Side-chain swaps in a minibinder against an Ead/Ea22-like protein

The target is an Ead/Ea22-like family protein from Enterobacterales, or possibly one domain of it. The binding site is a mostly helical surface, where nonpolar patches lie among charged and polar side chains, bordered by a loop at the target's C-terminus.

Target sequence: MTNYAKLGEYTALKQQAMDAAGKRFAILHNLAAELHRLREQYETPIDLSHVNRELACVEEADNEMRAAVKQANEAAPLCGQPKITLNWLMKDYAGLKWR

Starting binder, 84 residues: MEELLKEVEEQFERVFEKAEAINKDERLLDRLRRAFDAFIRRVDERGNERAARFLFFYLSSLNPKSIDEEEIEYIIELLEYLMQ

Backbone model:
Amino acid sequence: MTNYAKLGEYTALKQQAMDAAGKRFAILHNLAAELHRLREQYETPIDLSHVNRELACVEEADNEMRAAVKQANEAAPLCGQPKITLNWLMKDYAGLKWR
Amino acid sequence: MEELLKEVEEQFERVFEKAEAINKDERLLDRLRRAFDAFIRRVDERGNERAARFLFFYLSSLNPKSIDEEEIEYIIELLEYLMQ
């Protein structure tokens, strides 16, 4: 008999993990581009205010992703669902062009 | 979904305003606007909350001082990728 309460919990946590992974990826992608600009634009004084704000955001997204994965994987065996790997989460972004 | 799309639209308009201030290529800006409009229609039609949320995060994390031609072209490519 399917444990529908745990299935609902697993499904929500899987979505949370996917969203947090996307946020983490987007911020890191933009930070890499920003640091590249800072390296190249030596005529402009360095302003790290944007980088500093985004570093806190990416750490939070990473924590959210990992917590959601852990909780989803605790629910998975209780509702007959497969465990989630970090590699699986990142596959959606493999097609995006790096800058 | 309706509330999410409003938030995405607000972030896009903020980004677009900054892009206009830096870039005077009206053809490129038109391409960006058309790509965004197509994206919104497709995501709304399909209920693709994930693509909308990703775009929200991406636009929110951009440095508003650095939205040059290269970034605009990347955003266009990103929109086309996400709406598939």

The binder meets this site through helix 3, helix 4 and the loop between them. Nothing here is measured: the structures are computed, and each effect on binding is a prediction drawn from the modelled interface. Each step applies one or more swaps to the parent sequence, meaning the best design so far, and is compared with it.

Step 1. F57H changes a helix 3 residue that packs on target Lys23, and Y81R changes a helix 4 residue lying against target Gly95 and Leu96. Predicted binding is improved, and both swaps enter the parent sequence. His57 keeps the Lys23 contact and hydrogen-bonds to target Asp19, while Arg81 stays on Leu96 and hydrogen-bonds to the Gly95 backbone. Both seem to add polar partners while retaining some packing, although neither can be credited alone.

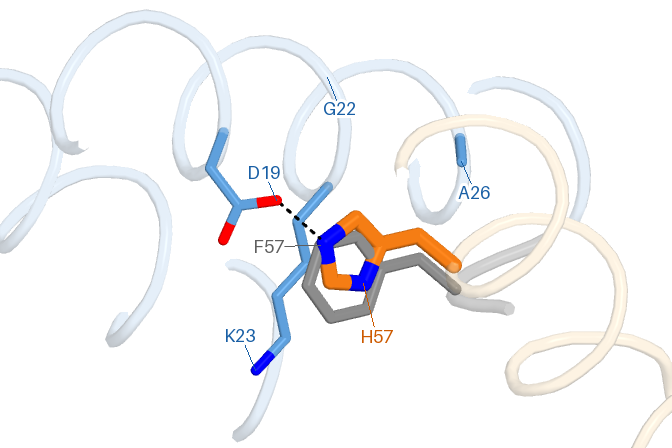
F57H near target Asp19, Gly22, Lys23 and Ala26, with the old side chain gray, the new one orange and target residues blue. These views use one predicted model apiece and draw its polar contacts as dashes; some don't hold up in repeat predictions, and the text doesn't count them.

Step 2. Two swaps fall in helix 3: H57R at the histidine bonded to target Asp19, and S61H at a serine that packs on target Ile27 and hydrogen-bonds to Asn30 and, through its backbone, His50. Computed binding goes down sharply. Arg57 retains only the packing on Lys23, while His61 reaches target Glu54 and Cys57 but gives up the His50 bond. The new contacts apparently do not repay the lost ones.

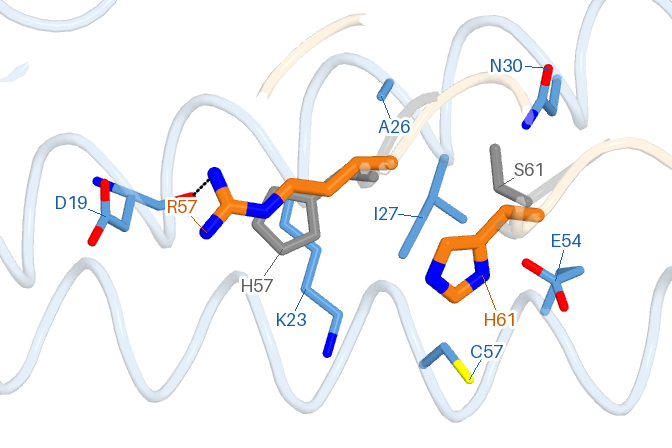
S61H and H57R with target Asp19, Lys23, Ile27, Asn30, Glu54 and Cys57.

Step 3. N63D alters a loop asparagine that hydrogen-bonds to target Glu34 and packs on Glu34 and His50. The result is a large reduction in predicted binding. Asp63 still touches His50, but places a negative charge beside Glu34. The two side chains are nearly the same shape, so trading a hydrogen-bond donor for a repelling charge is the likely cause.

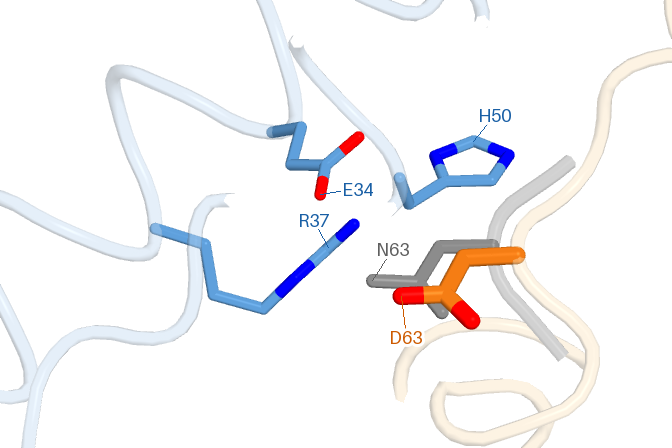
N63D beside target Glu34, Arg37 and His50.

Step 4. L62A and P64M change loop residues with only marginal contacts, Leu62 to target Asn30 and His50, and Pro64 to His50. Predicted binding is greatly reduced, and the binder has no reliable placement on the target. Such faint contacts do not explain the loss. One or both residues may help shape the loop that presents Asn63.

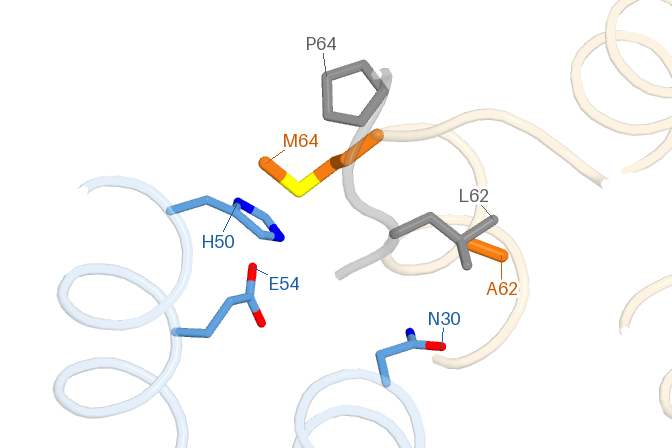
L62A and P64M with target Asn30, His50 and Glu54.

Step 5. Y74F removes the hydroxyl from a helix 4 tyrosine that packs on target His29 and Arg99 and hydrogen-bonds to His29 and the Lys97 backbone. Computed binding goes down. Phe74 packs on His29 and Lys97 but cannot make the hydrogen bonds, which suggests that the hydroxyl contributes something the ring alone cannot.

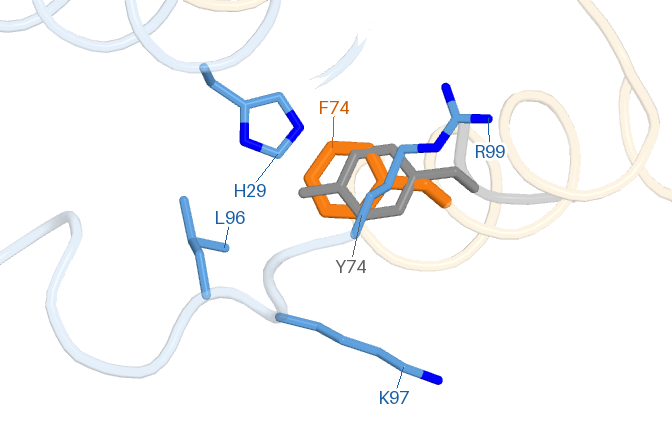
Y74F among target His29, Leu96, Lys97 and Arg99.

Step 6. N63H replaces the loop's hydrogen-bond partner for target Glu34, and E70R reverses the charge of a helix 4 residue that grazes target Arg99. Together they leave predicted binding much reduced. His63 packs on Glu34 and His50 without hydrogen-bonding to either, Arg70 only brushes target His36, and binder Lys65 loses its salt bridge to target Asp47. As in step 3, the missing Glu34 bond may matter, but Arg70 could share the blame.

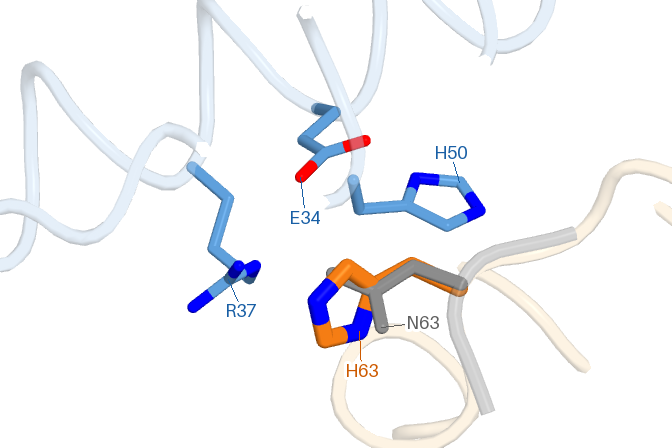
N63H next to target Glu34, Arg37 and His50.

Step 7. R50V replaces a helix 3 arginine that packs on target Met18, salt-bridges to Asp92 and bonds to the Leu89 backbone. E71W replaces a helix 4 glutamate paired with target Arg99. Predicted binding is reduced. The binder shifts, with Val50 against target Asp92, Tyr93 and Leu96, and Trp71 against Ala33, Glu34 and Arg37. The added nonpolar contact seems insufficient to replace the charge pairing.

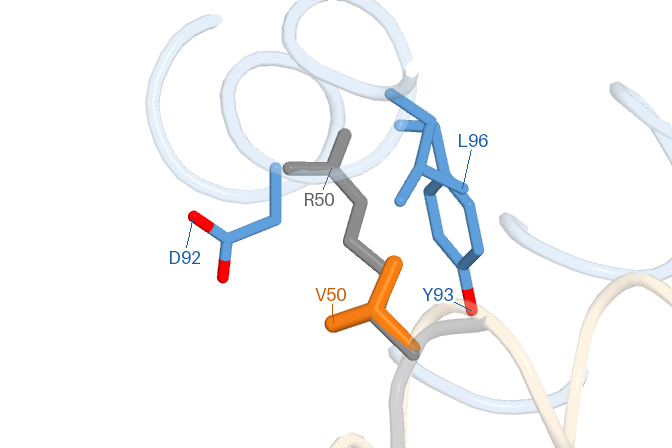
R50V near target Asp92, Tyr93 and Leu96, with the old binder overlaid on the new pose.

Step 8. Y58M changes a helix 3 tyrosine that packs on target Asn30 and hydrogen-bonds to it through the backbone. Computed binding goes up, and Met58 joins the parent sequence. The methionine preserves the backbone bond and packs on target Ala26 and His29. A flexible nonpolar chain probably fits this patch better than the rigid tyrosine ring, whose side-chain hydrogen bond to Asn30 is already absent after step 1.

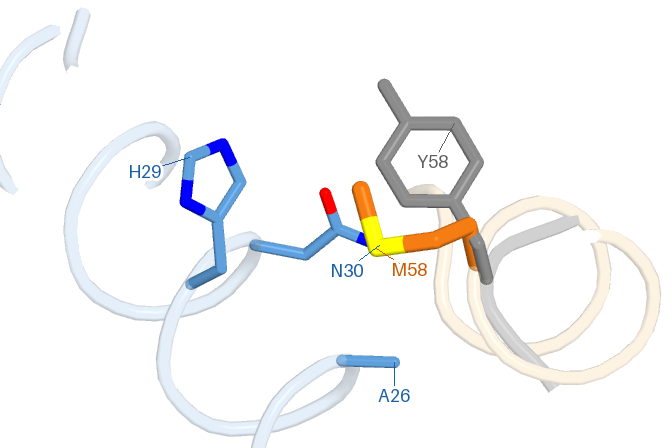
Y58M against target Ala26, His29 and Asn30.

Step 9. R50N and R53L remove two helix 3 arginines, the first engaging target Met18 and Asp92, the second just brushing Asp19. A steep drop in computed binding follows, with no dependable pose for the complex. Losing positive charge near these target aspartates is a plausible cause, though the two swaps cannot be separated.

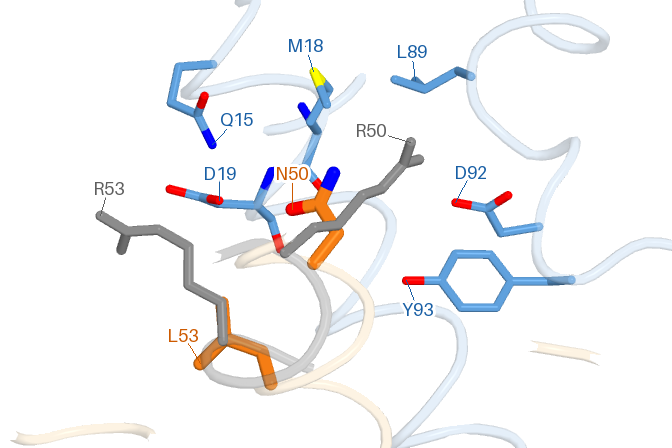
R50N and R53L with target Met18, Asp19, Leu89, Asp92 and Tyr93.

Step 10. L62V shortens the loop leucine that lightly touches target Asn30 and His50. Predicted binding is reduced. Val62 makes the same faint contacts, but neighbouring binder Ser61 trades its hydrogen bond to Asn30 for one to target Glu54. The effect may therefore be indirect, with valine's branching near the backbone disturbing the end of helix 3.

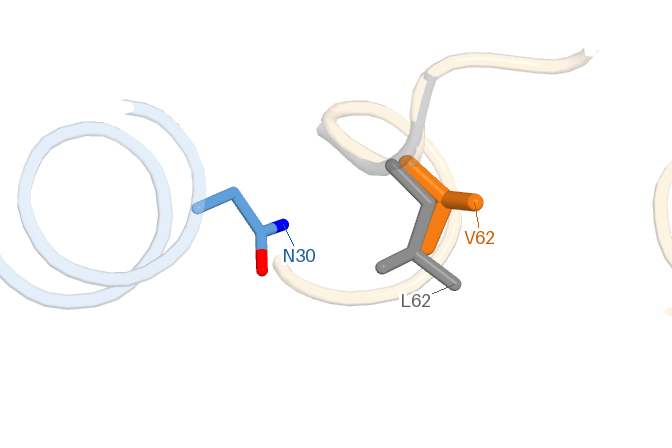
L62V near target Asn30.

Step 11. S61T adds a methyl group to the serine contacting target Ile27, Asn30 and His50, and E77G removes a helix 4 side chain with no consistent target contact. Computed binding goes down a long way. Thr61 keeps the serine's contacts and adds Glu54, while Gly77 remains out of contact and binder Arg81 loses its bond to target Gly95. Glycine may loosen helix 4, or threonine may fit poorly; the contacts do not settle which.

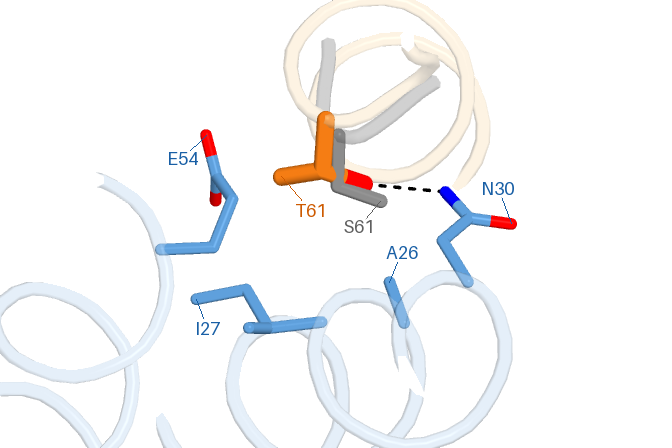
S61T with target Ala26, Ile27, Asn30 and Glu54.

Step 12. F54W enlarges the helix 3 ring that sits among target Gly22, Phe25, Ala26, Tyr93 and Leu96, while E77Q neutralizes a glutamate with no lasting target contact. Predicted binding is strongly reduced. Trp54 reaches target Trp98 but leaves Ala26, binder Tyr74 stops packing on target His29, and Gln77 finds no steady partner. The pocket may be too tight for tryptophan, although an effect of Gln77 is not excluded.

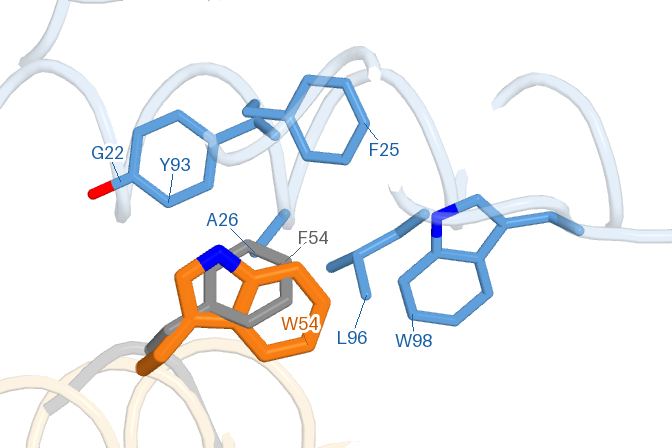
F54W among target Gly22, Phe25, Ala26, Tyr93, Leu96 and Trp98.

Step 13. R53Y puts an aromatic ring in place of the helix 3 arginine that grazes target Asp19. Computed binding goes down markedly. Tyr53 packs on target Met18 and Asp19, and binder Arg50 gains contact with target Trp88. However, packing is lost between binder Phe54 and target Gly22, Ser61 and Ile27, and Asn63 and Glu34. The ring may gain local contact at the expense of the fit farther along, and the lost charge may also count.

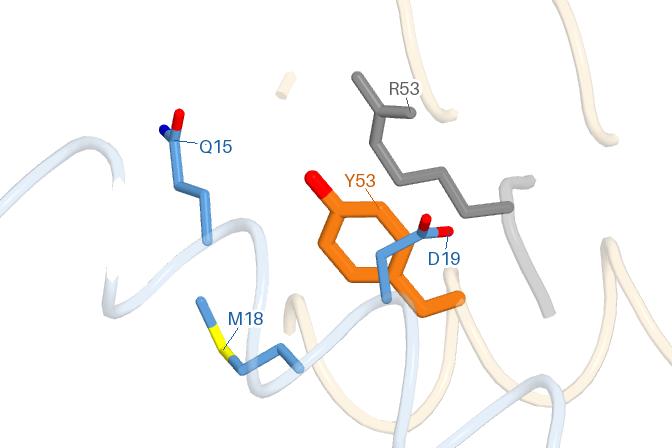
R53Y beside target Gln15, Met18 and Asp19.

Step 14. H57D replaces the histidine contacting target Asp19 and Lys23, and S61I replaces the serine at target Ile27, Asn30 and His50. Predicted binding is heavily reduced, and no convincing binding arrangement emerges. Asp57 could repel Asp19, while Ile61 adds bulk and has no hydroxyl to offer Asn30. Either might be responsible.

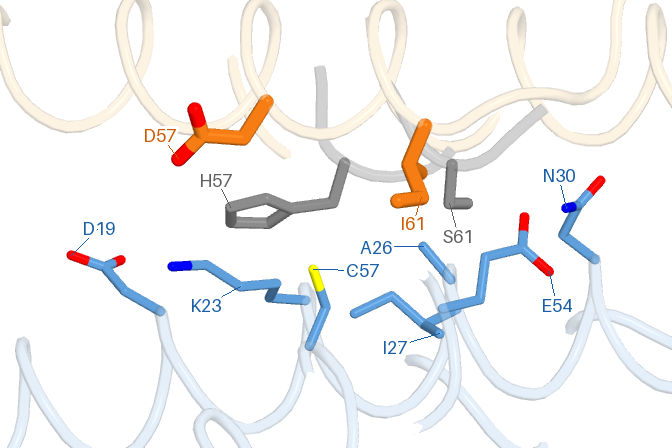
S61I and H57D with target Asp19, Lys23, Ile27, Asn30 and Glu54.

Step 15. S61P and L62T change the junction of helix 3 and the loop, where the serine bonds to target Asn30 and His50 and the leucine skims both. Here computed binding goes down substantially. Pro61 makes only glancing contacts, Thr62 has no steady ones, and binder Asn63 lets go of target Glu34 and His50. Proline restricts the backbone and lacks an amide hydrogen, so it may redirect the loop, possibly together with Thr62.

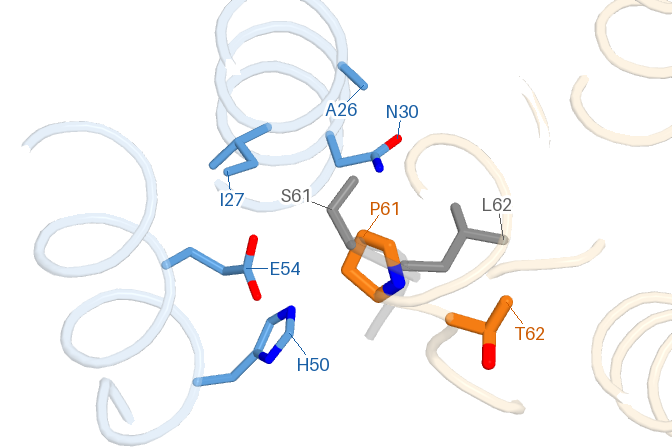
S61P and L62T near target Ile27, Asn30, His50 and Glu54.

Step 16. L62H and E70I alter two peripheral residues, the loop leucine near target Asn30 and His50 and the helix 4 glutamate near target Arg99. The pair gives greatly reduced predicted binding. His62 remains marginal, Ile70 packs on Arg99, and binder Phe54 loses target Ala26. These modest changes leave the size of the drop unexplained, though an altered loop or the missing negative charge near Arg99 could contribute.

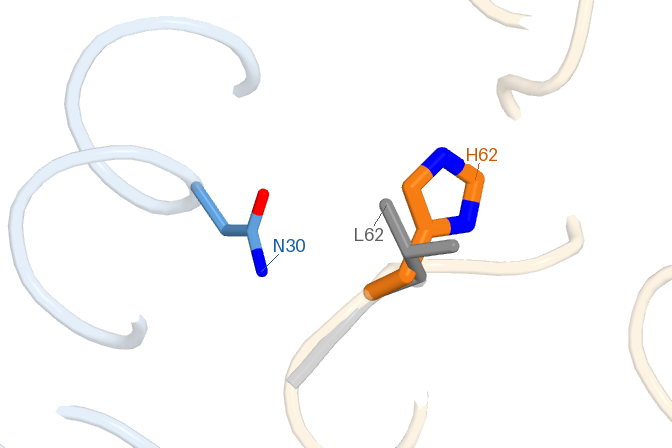
L62H near target Asn30.

Step 17. E71L makes a helix 4 position nonpolar where the glutamate now only skims target Asn30. Computed binding goes down steeply. Leu71 scarcely reaches target Trp98, and binder Asn63 stops packing on target Glu34. Direct contacts explain little, but the glutamate pairs with target Arg37 and Arg99 in the starting design, so its charge may still help at a distance.

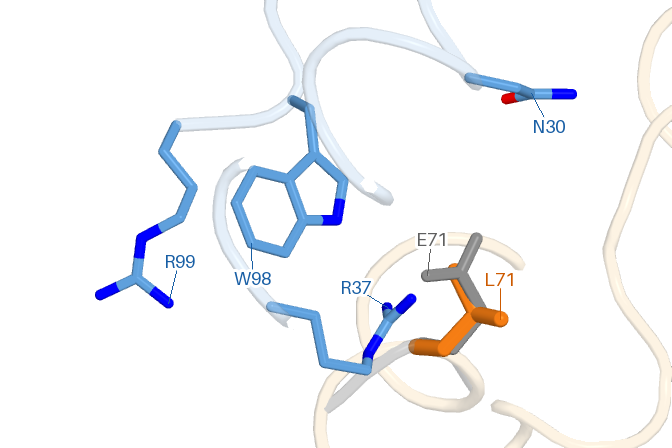
E71L with target Asn30, Arg37, Trp98 and Arg99.

The best design overall is the one from step 8, carrying F57H, Y58M and Y81R. Its predicted binding is much improved over the start, and its interface is modelled with confidence.

Final binder: MEELLKEVEEQFERVFEKAEAINKDERLLDRLRRAFDAFIRRVDERGNERAARFLFHMLSSLNPKSIDEEEIEYIIELLERLMQ

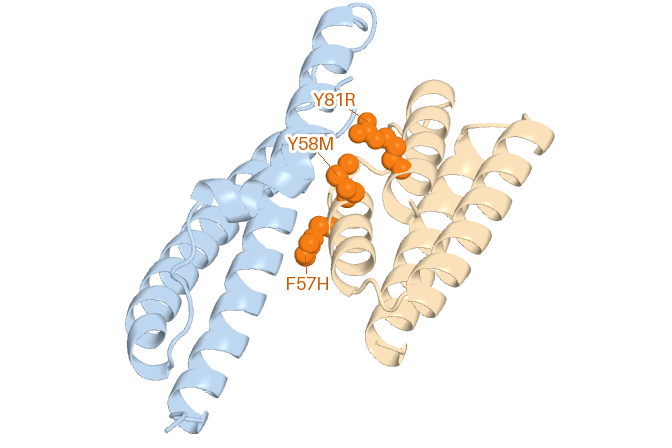
The final complex, with the target pale blue, the binder pale orange and the side chains that differ from the start as orange spheres.

For this target, the predictions favor a compact nonpolar core on binder helix 3, with Phe54 in the pocket lined by target Phe25, Tyr93 and Leu96, and flexible Met58 against target Ala26 and His29. Around that core they favor matched polar groups on the binder: Arg50 for target Asp92, His57 for Asp19, a small Ser61 for Asn30, the neutral donor Asn63 for Glu34, the Tyr74 hydroxyl for His29, and Arg81 for the Gly95 backbone. In the modelled loop, binder Lys65 also pairs with target Asp47, and Ser66 with Arg37. Single swaps support the choices at positions 58, 63 and 74, whereas those at 50, 54, 57, 61 and 81 rest on paired swaps.

The predictions disfavor a negative charge facing target Glu34, removal of the Tyr74 hydroxyl and, less certainly, extra bulk at binder positions 54 and 61. They also favor keeping binder Arg53, Leu62 and Glu71, since replacing any one of them lowers computed binding even though each makes little direct contact with the target.